# A nanobody at the β-strands of an S24/S26 peptidase domain

How does a binder cover greasy side chains while satisfying the charges and backbone groups interspersed among them? This is the problem posed by a site, built largely of β-strands, on the peptidase S24/S26A/S26B/S26C domain-containing protein of Faecalibaculum rodentium.

Target sequence: MDEVRGEYYPMDSSIHADFCLRAQGDSMTGARIYDGDIIFIQSSPVVENGQIAAVAVDDEATLKYFYQYGDTVVLRPANAKYEEMTYSREDLDHLRILGRAVAFQSGL

Starting nanobody: QVQLQESGGGLVQPGGSLRLSCSASGSGLRVYMMGWYRQALGKQRELVANIVVGGTTNYIDSVKGRFTISRDNAKNMVYLQMNSLKPEDTAVYFCNAFGYGTGGDRIARTYWGQGTQVTVSS

The two are predicted to dock like this:
């Protein structure tokens, strides 16, 4: 993995990453994740409530706070300009959990 | 364009084995993860197993110890060895790949094959 200039921000330094994604847009700026940041992901089919997850929504990767309450999944941006997305049991075919964010690299 | 092609499905008796194969192809494709989902009649598609480029694997509990996922990174191939098959494993099995489809893509995506039928019946 190429080194990127900037600061490295572990979220859970005891867990190693499996792949990286590049953040797109400004939906997570409240978590201090900005457009172009490198997001380190641990692959997992399961994510705990309140963690930042990499999720495929209609086959496109996105990064959001993840919450699940029974059959309901909520994907919440860290930016008040955007509304959270709620998915019911019927909608779950639109979602695939890719993993959880364990670190990011910012300051490009 | 990204294309996934599955093979290896069929009819097998309980306790039998099958090996599924899938290739991912496309100009400039960079695959981070490949895997298998399955969909039984009347049910939603569920993850079975996946493998990342670095070798980390994930399995659902019902297949642990019976199924083994492996990957040939140079060829963008993924394999699912299915042993000790049970009637409840009957489903259409879909290959899945996750990554960037071209060198210019800024959004990572998942890609799907058309599926291969696995039927476990006496």
């Amino acid at each position: 993995m190429d080194e990127v200039r900037g600061e490295y921000y572990p979220m859970d330094s005891s867990i190693h990453a499996d792949f990286c994604l590049r953040a797109q847009g400004d939906s997570m700026t409240g978590a201090r994740i900005y457009d172009g940041d490198i997001i380190f992901i641990q692959s997992s089919p399961v994510v705990e409530n309140g963690q930042i997850a990499a999720v495929a929504v209609d086959d496109e990767a996105t990064l959001k706070y993840f919450y699940q309450y029974g059959d309901t999944v909520v994907l919440r941006p860290a930016n008040a300009k955007y509304e959270e997305m709620t998915y019911s049991r019927e909608d779950l075919d639109h979602l695939r959990i890719l993993g959880r964010a364990v670190a990011f690299q910012s300051g490009l | 364009q990204v294309q996934l092609q599955e093979s290896g499905g069929g009819l097998v008796q309980p306790g039998g084995s099958l090996r599924l194969s899938c290739s991912a192809s496309g100009s400039g494709l960079r695959v981070y993860m490949m895997g298998w989902y399955r969909q039984a009649l009347g049910k939603q598609r569920e993850l079975v197993a996946n493998i990342v480029v670095g070798g980390t694997t994930n399995y659902i509990d019902s297949v642990k110890g019976r199924f083994t996922i492996s990957r040939d990174n140079a060829k963008n191939m993924v394999y699912l060895q299915m042993n000790s098959l049970k009637p409840e494993d009957t489903a259409v099995y879909f290959c899945n790949a996750f990554g960037y489809g071209t060198g210019g893509d800024r959004i990572a995506r998942t890609y799907w094959g058309q599926g291969t039928q696995v039927t476990v019946s006496s």

Every structure and binding outcome described here is computed, not measured. Residues are numbered sequentially along each chain, without an antibody scheme.

In the starting model, the nanobody's CDR3 runs along target D59, E60 and A61, CDR1 touches target F19, and CDR2 meets target D18 and S43. Each mutant is compared with the baseline, the best design up to that point.

## CDR3 and CDR1 around target F19 and Q24

F98L/Y100R is strongly disfavored by the calculation. In the baseline, binder F98 rests against target F19, L21, A61 and L98, while binder Y100 only grazes L21 and R22. The mutant has no reliable placement, so the cost of a smaller side chain cannot be separated from that of an added charge.

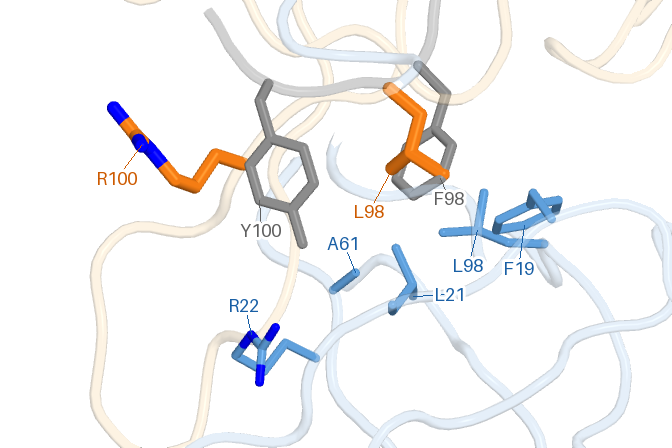
F98L/Y100R is shown with old side chains in gray, new ones in orange, and target F19, L21, R22, A61 and L98 in blue. These views use one predicted model apiece and draw its polar contacts as dashes; the text follows the consensus of the predictions, so the two can differ.

With R106N/A108I, the modelled interface deteriorates sharply. Binder R106 and A108 originally make backbone hydrogen bonds to target Q24 and A61, respectively. A branched isoleucine might crowd that close approach, but the mutant's pose is too uncertain to tell.

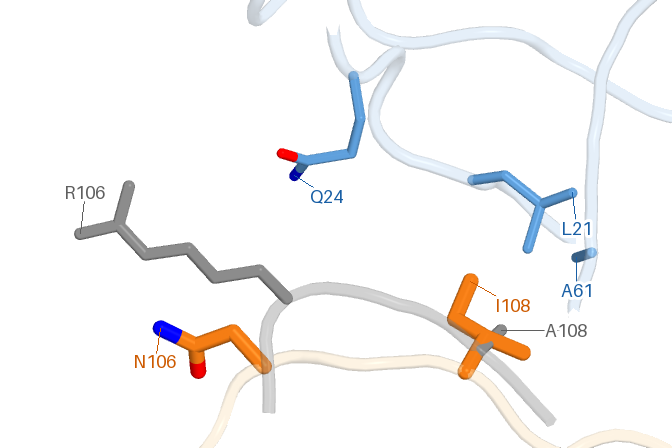
R106N/A108I is laid onto the baseline pose beside target L21, Q24 and A61.

The calculation heavily disfavors F98Y/Y100M. Tyrosine adds a hydroxyl to a ring that sits among nonpolar target residues, and methionine replaces a marginal contact. Burying the hydroxyl could be costly, although no dependable pose emerges to show it.

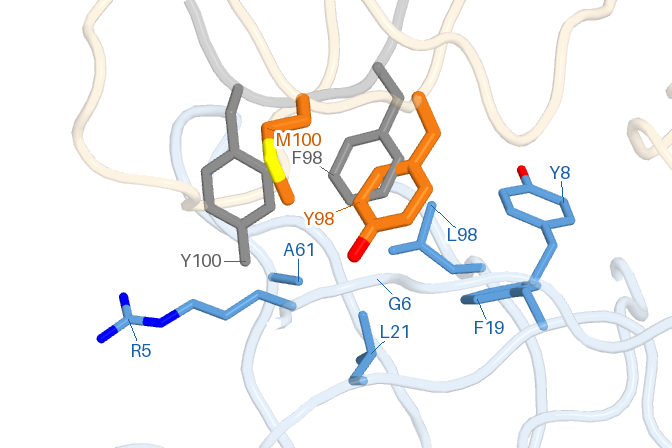
F98Y/Y100M appears with target residues including F19, L21, A61 and L98.

Y32F/F98W makes the modelled interface much worse. Both original binder rings touch target F19; one now loses its hydroxyl and the other grows. The binding mode becomes uncertain, and either mutation could be responsible.

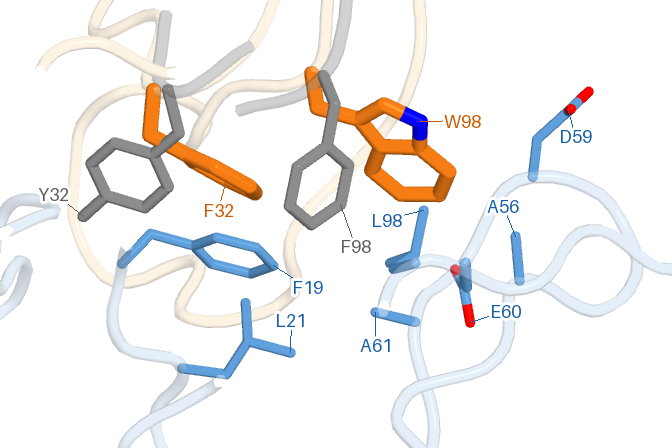
Y32F/F98W is drawn with target residues including F19, L21, A56 and A61.

R106I alone is strongly disfavored. The binder's arginine lies against target Q24 and bonds to it through the backbone. Isoleucine could in principle do both, so these contacts do not explain why the mutant finds no settled pose.

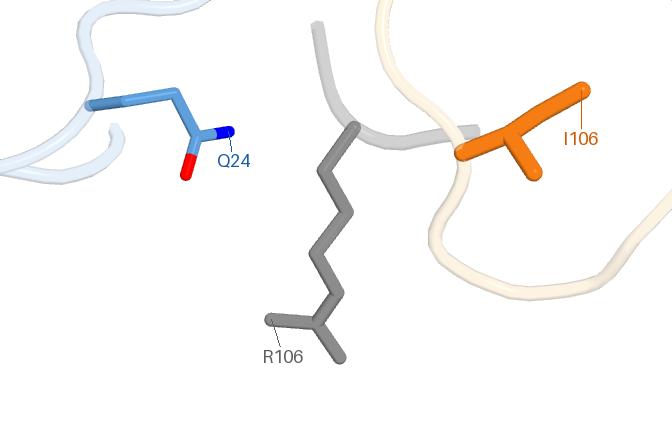
R106I is superimposed on the baseline pose near target Q24.

Under Y32A/A108I, the modelled interface deteriorates severely. The binder loses a ring that touches target F19 and gains bulk beside target A61, leaving no trustworthy pose. Both pairs containing A108I fare badly, but neither isolates it. The starting design remains the baseline.

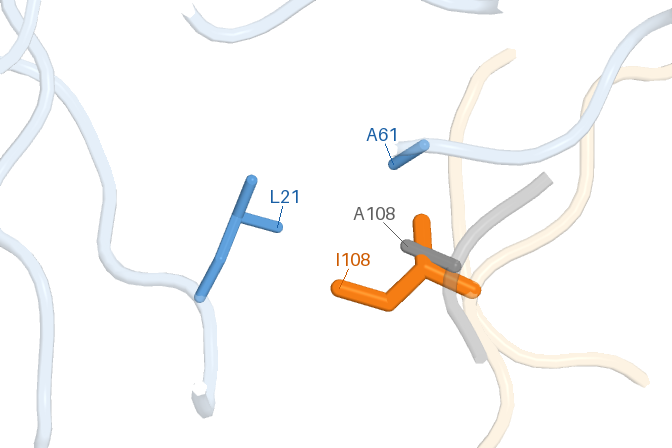
A108I is overlaid on the baseline pose with target L21 and A61.

## CDR3 beside target D59, and the CDR2 flank

With R106I/T110L, the modelled interface improves, and both mutations are carried forward. Binder I106 still touches target Q24, though without the hydrogen bond. Binder L110 gives up threonine's side-chain hydrogen bond to target D59, keeps the backbone pairing, and reaches target A56 and R96. Binder R45 also gains a backbone hydrogen bond to that arginine, while binder W112 loses contact with it.

Because R106I alone is disfavored, T110L accounts for the recovery, plausibly because wider nonpolar packing outweighs the lost polar bond.

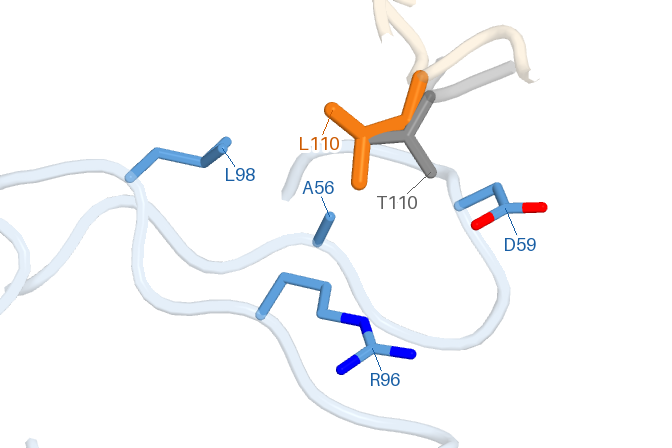
T110L is shown among target A56, D59, R96 and L98.

V53A leaves the modelled interface essentially unchanged and is not adopted. Neither side chain at this CDR2 position keeps a consistent contact with the target.

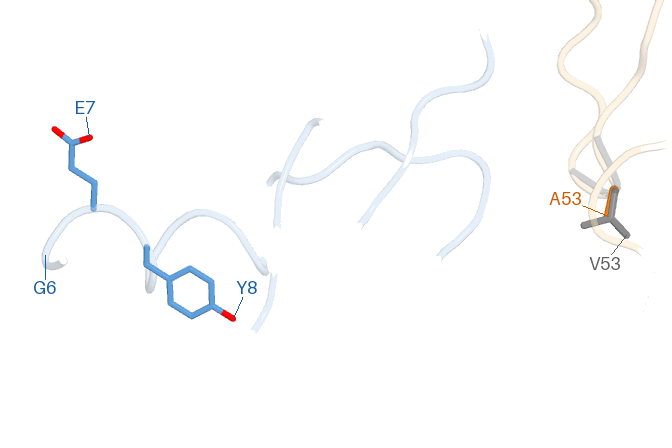
V53A is drawn with target G6, E7 and Y8.

N58L/R109Y is disfavored by a wide margin. Binder N58 hydrogen-bonds to target S43 and touches P45, while binder R109 lies against the acidic target residues D59 and E60. The mutant cannot be placed reliably; losing the amide, the positive charge or both may be the cause.

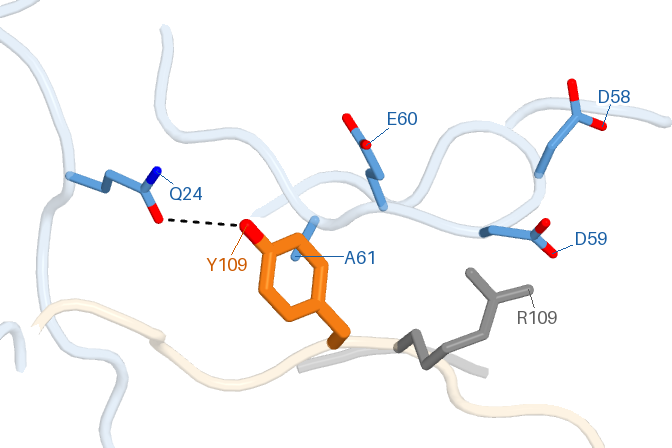
R109Y appears beside target Q24, D58, D59, E60 and A61.

The calculation favors T56S/F98L, which becomes the baseline. Binder T56 hydrogen-bonds to target D18, whereas serine has no stable partner in this model. The leucine at binder position 98 retains target F19 and L21 but releases A61 and L98. The pose shifts: binder Y32 leaves target F19 for C20 and the R22 backbone, binder M33 meets F19, and binder Q44 lets go of target R89 and D93.

Neither mutation can be credited alone. An aromatic ring at position 98 is evidently dispensable in this background, despite the result with F98L/Y100R.

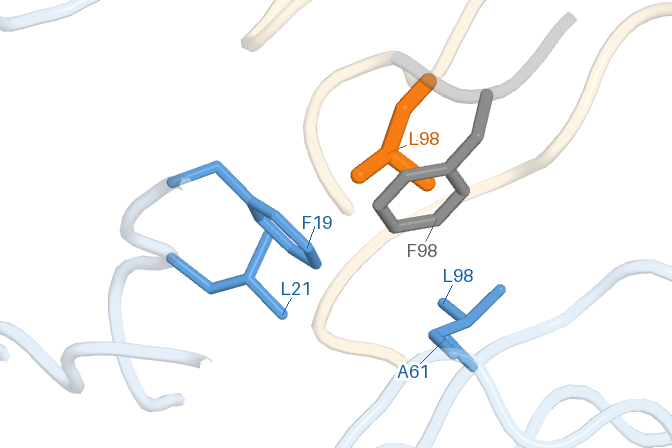
F98L is shown with target F19, L21, A61 and L98.

## Backbone pairing and its polar surroundings

L110P causes a steep deterioration of the modelled interface. Binder L110 pairs its backbone with target D59 and touches target L98. Proline lacks an amide hydrogen and constrains the chain, which probably disrupts this arrangement, though the mutant's pose is unresolved.

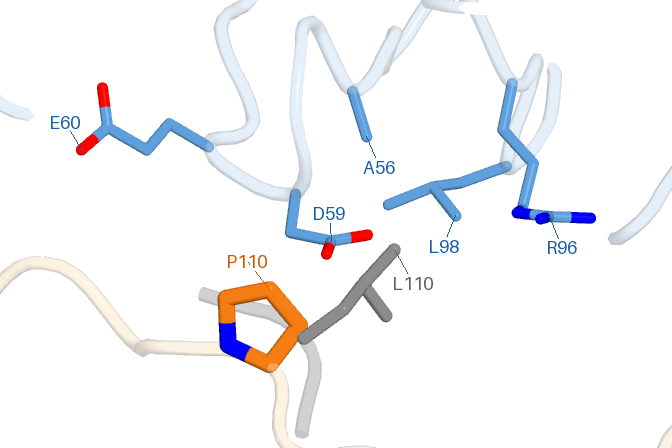
L110P is laid onto the baseline pose near target A56, D59, E60, R96 and L98.

I107Q is favored by the calculation and joins the baseline. Beforehand, binder I107 contacts target L21, A23, Q24 and A61 through L63, pairing its backbone with A61. Glutamine instead pairs with the backbone of target R22 and hydrogen-bonds to Q24.

The pose shifts again, returning binder Y32 to target F19, and binder I106 now sits against target A23, A54 and A61 through L63. A polar residue at 107 may help the loop settle with its nonpolar neighbor in that patch.

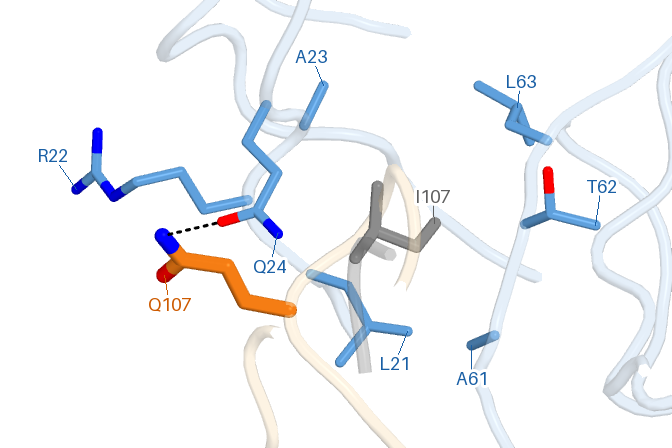
I107Q is drawn with target L21 through Q24 and A61 through L63.

The calculation is indifferent to V52T, so valine stays. The two similarly shaped side chains both rest on target D18 and F19, and an added contact from binder M33 to F19 brings no clear advantage.

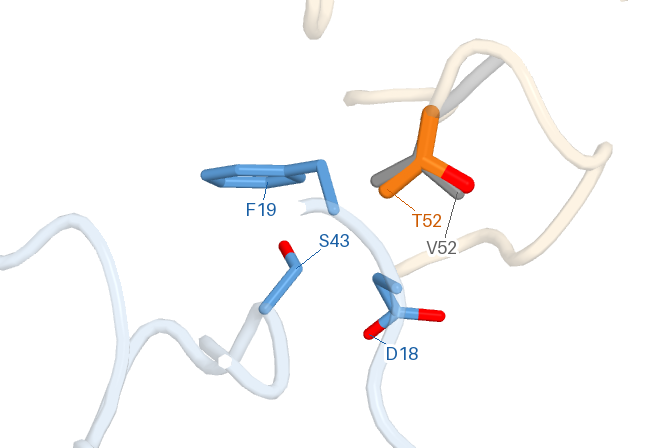
V52T appears with target D18, F19 and S43.

With D105F, the modelled interface deteriorates greatly. Binder D105 forms a salt bridge with target K64, hydrogen bonds to S27, T62 and the L63 backbone, and backbone pairings with Q24 and A61. Phenylalanine holds no lasting contact, and binder T102 and G103 lose their hydrogen bonds too. The aspartate therefore appears to organize this stretch of CDR3.

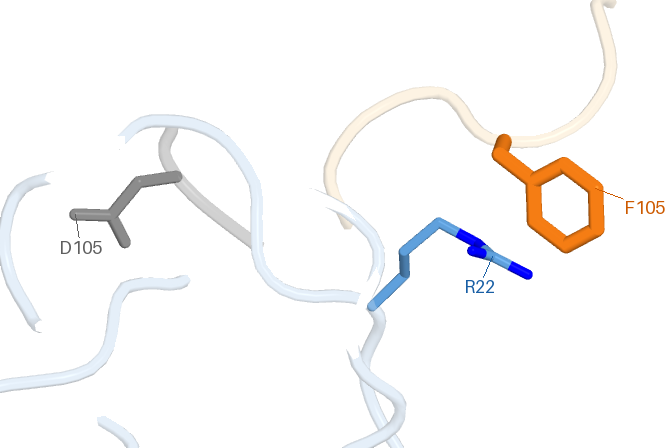
D105F is shown near target R22, with the baseline binder laid onto the mutant's pose.

G103K/A108F is heavily disfavored. The backbone of binder G103 bonds to target E60, while binder A108 touches target L21 and pairs with A61. Both sites may need small residues, but the mutations come together and yield no credible pose.

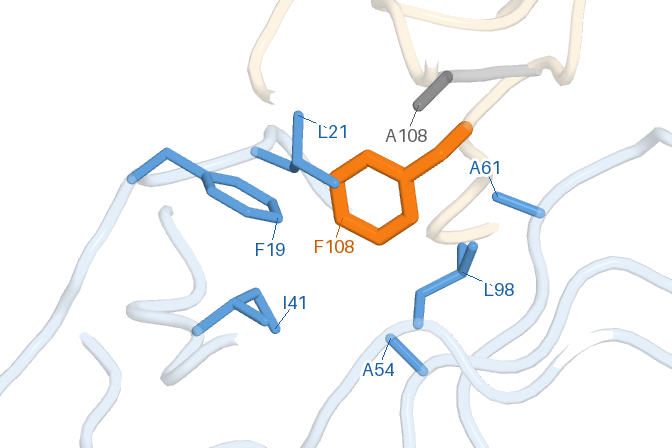
A108F is overlaid on the baseline pose amid target F19, L21, I41, A54, A61 and L98.

## CDR2 at target D18

V52P/S56T comes out about level with the baseline and is not kept. Proline adds target S43 to valine's contacts, threonine bonds to target H16 as well as serine's current partner D18, and binder G54 pairs with the D18 backbone. These extra contacts bring no evident predicted gain.

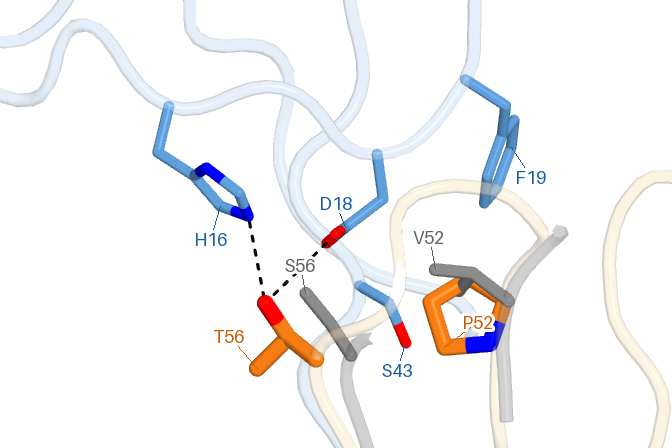
V52P/S56T is drawn beside target H16, D18, F19 and S43.

## The interface as a whole

The best design carries T56S/F98L/R106I/I107Q/T110L. It is strongly favored over the start, and its interface is predicted with confidence.

Its sequence: QVQLQESGGGLVQPGGSLRLSCSASGSGLRVYMMGWYRQALGKQRELVANIVVGGSTNYIDSVKGRFTISRDNAKNMVYLQMNSLKPEDTAVYFCNALGYGTGGDIQARLYWGQGTQVTVSS

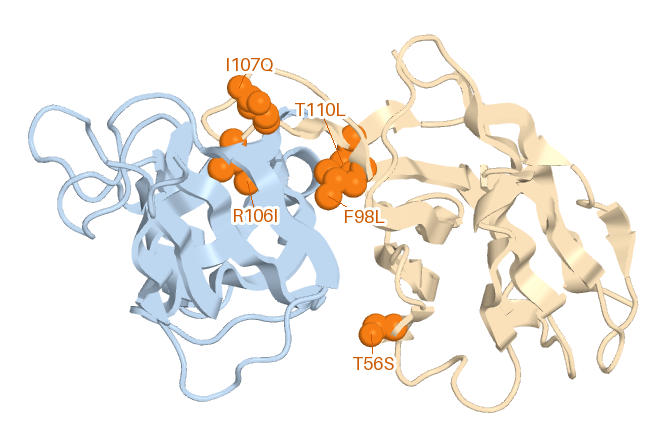
The whole complex shows the target in pale blue, the binder in pale orange, and side chains that differ from the start as orange spheres.

The predictions favor a CDR3 that pairs its backbone with target R22, Q24, D59 and A61 while alternating polar and nonpolar side chains. On the polar side, binder D105 meets target S27, T62 and K64, binder Q107 bonds to Q24, and binder R109 forms salt bridges with D59 and E60. On the nonpolar side, binder I106, A108 and L110 cover the surface around target A54, L21 and A56, respectively. Binder Y32 and L98 flank target F19, and binder N58 bonds to target S43, while binder positions 52, 53 and 56 tolerate the substitutions tried.

The calculations argue against proline at 110 and phenylalanine at 105 and, less certainly, against bulk at 108 or larger rings at 98. They also favor judging mutations in context: R106I and F98L each appear in a strongly disfavored mutant, yet both belong to the best design.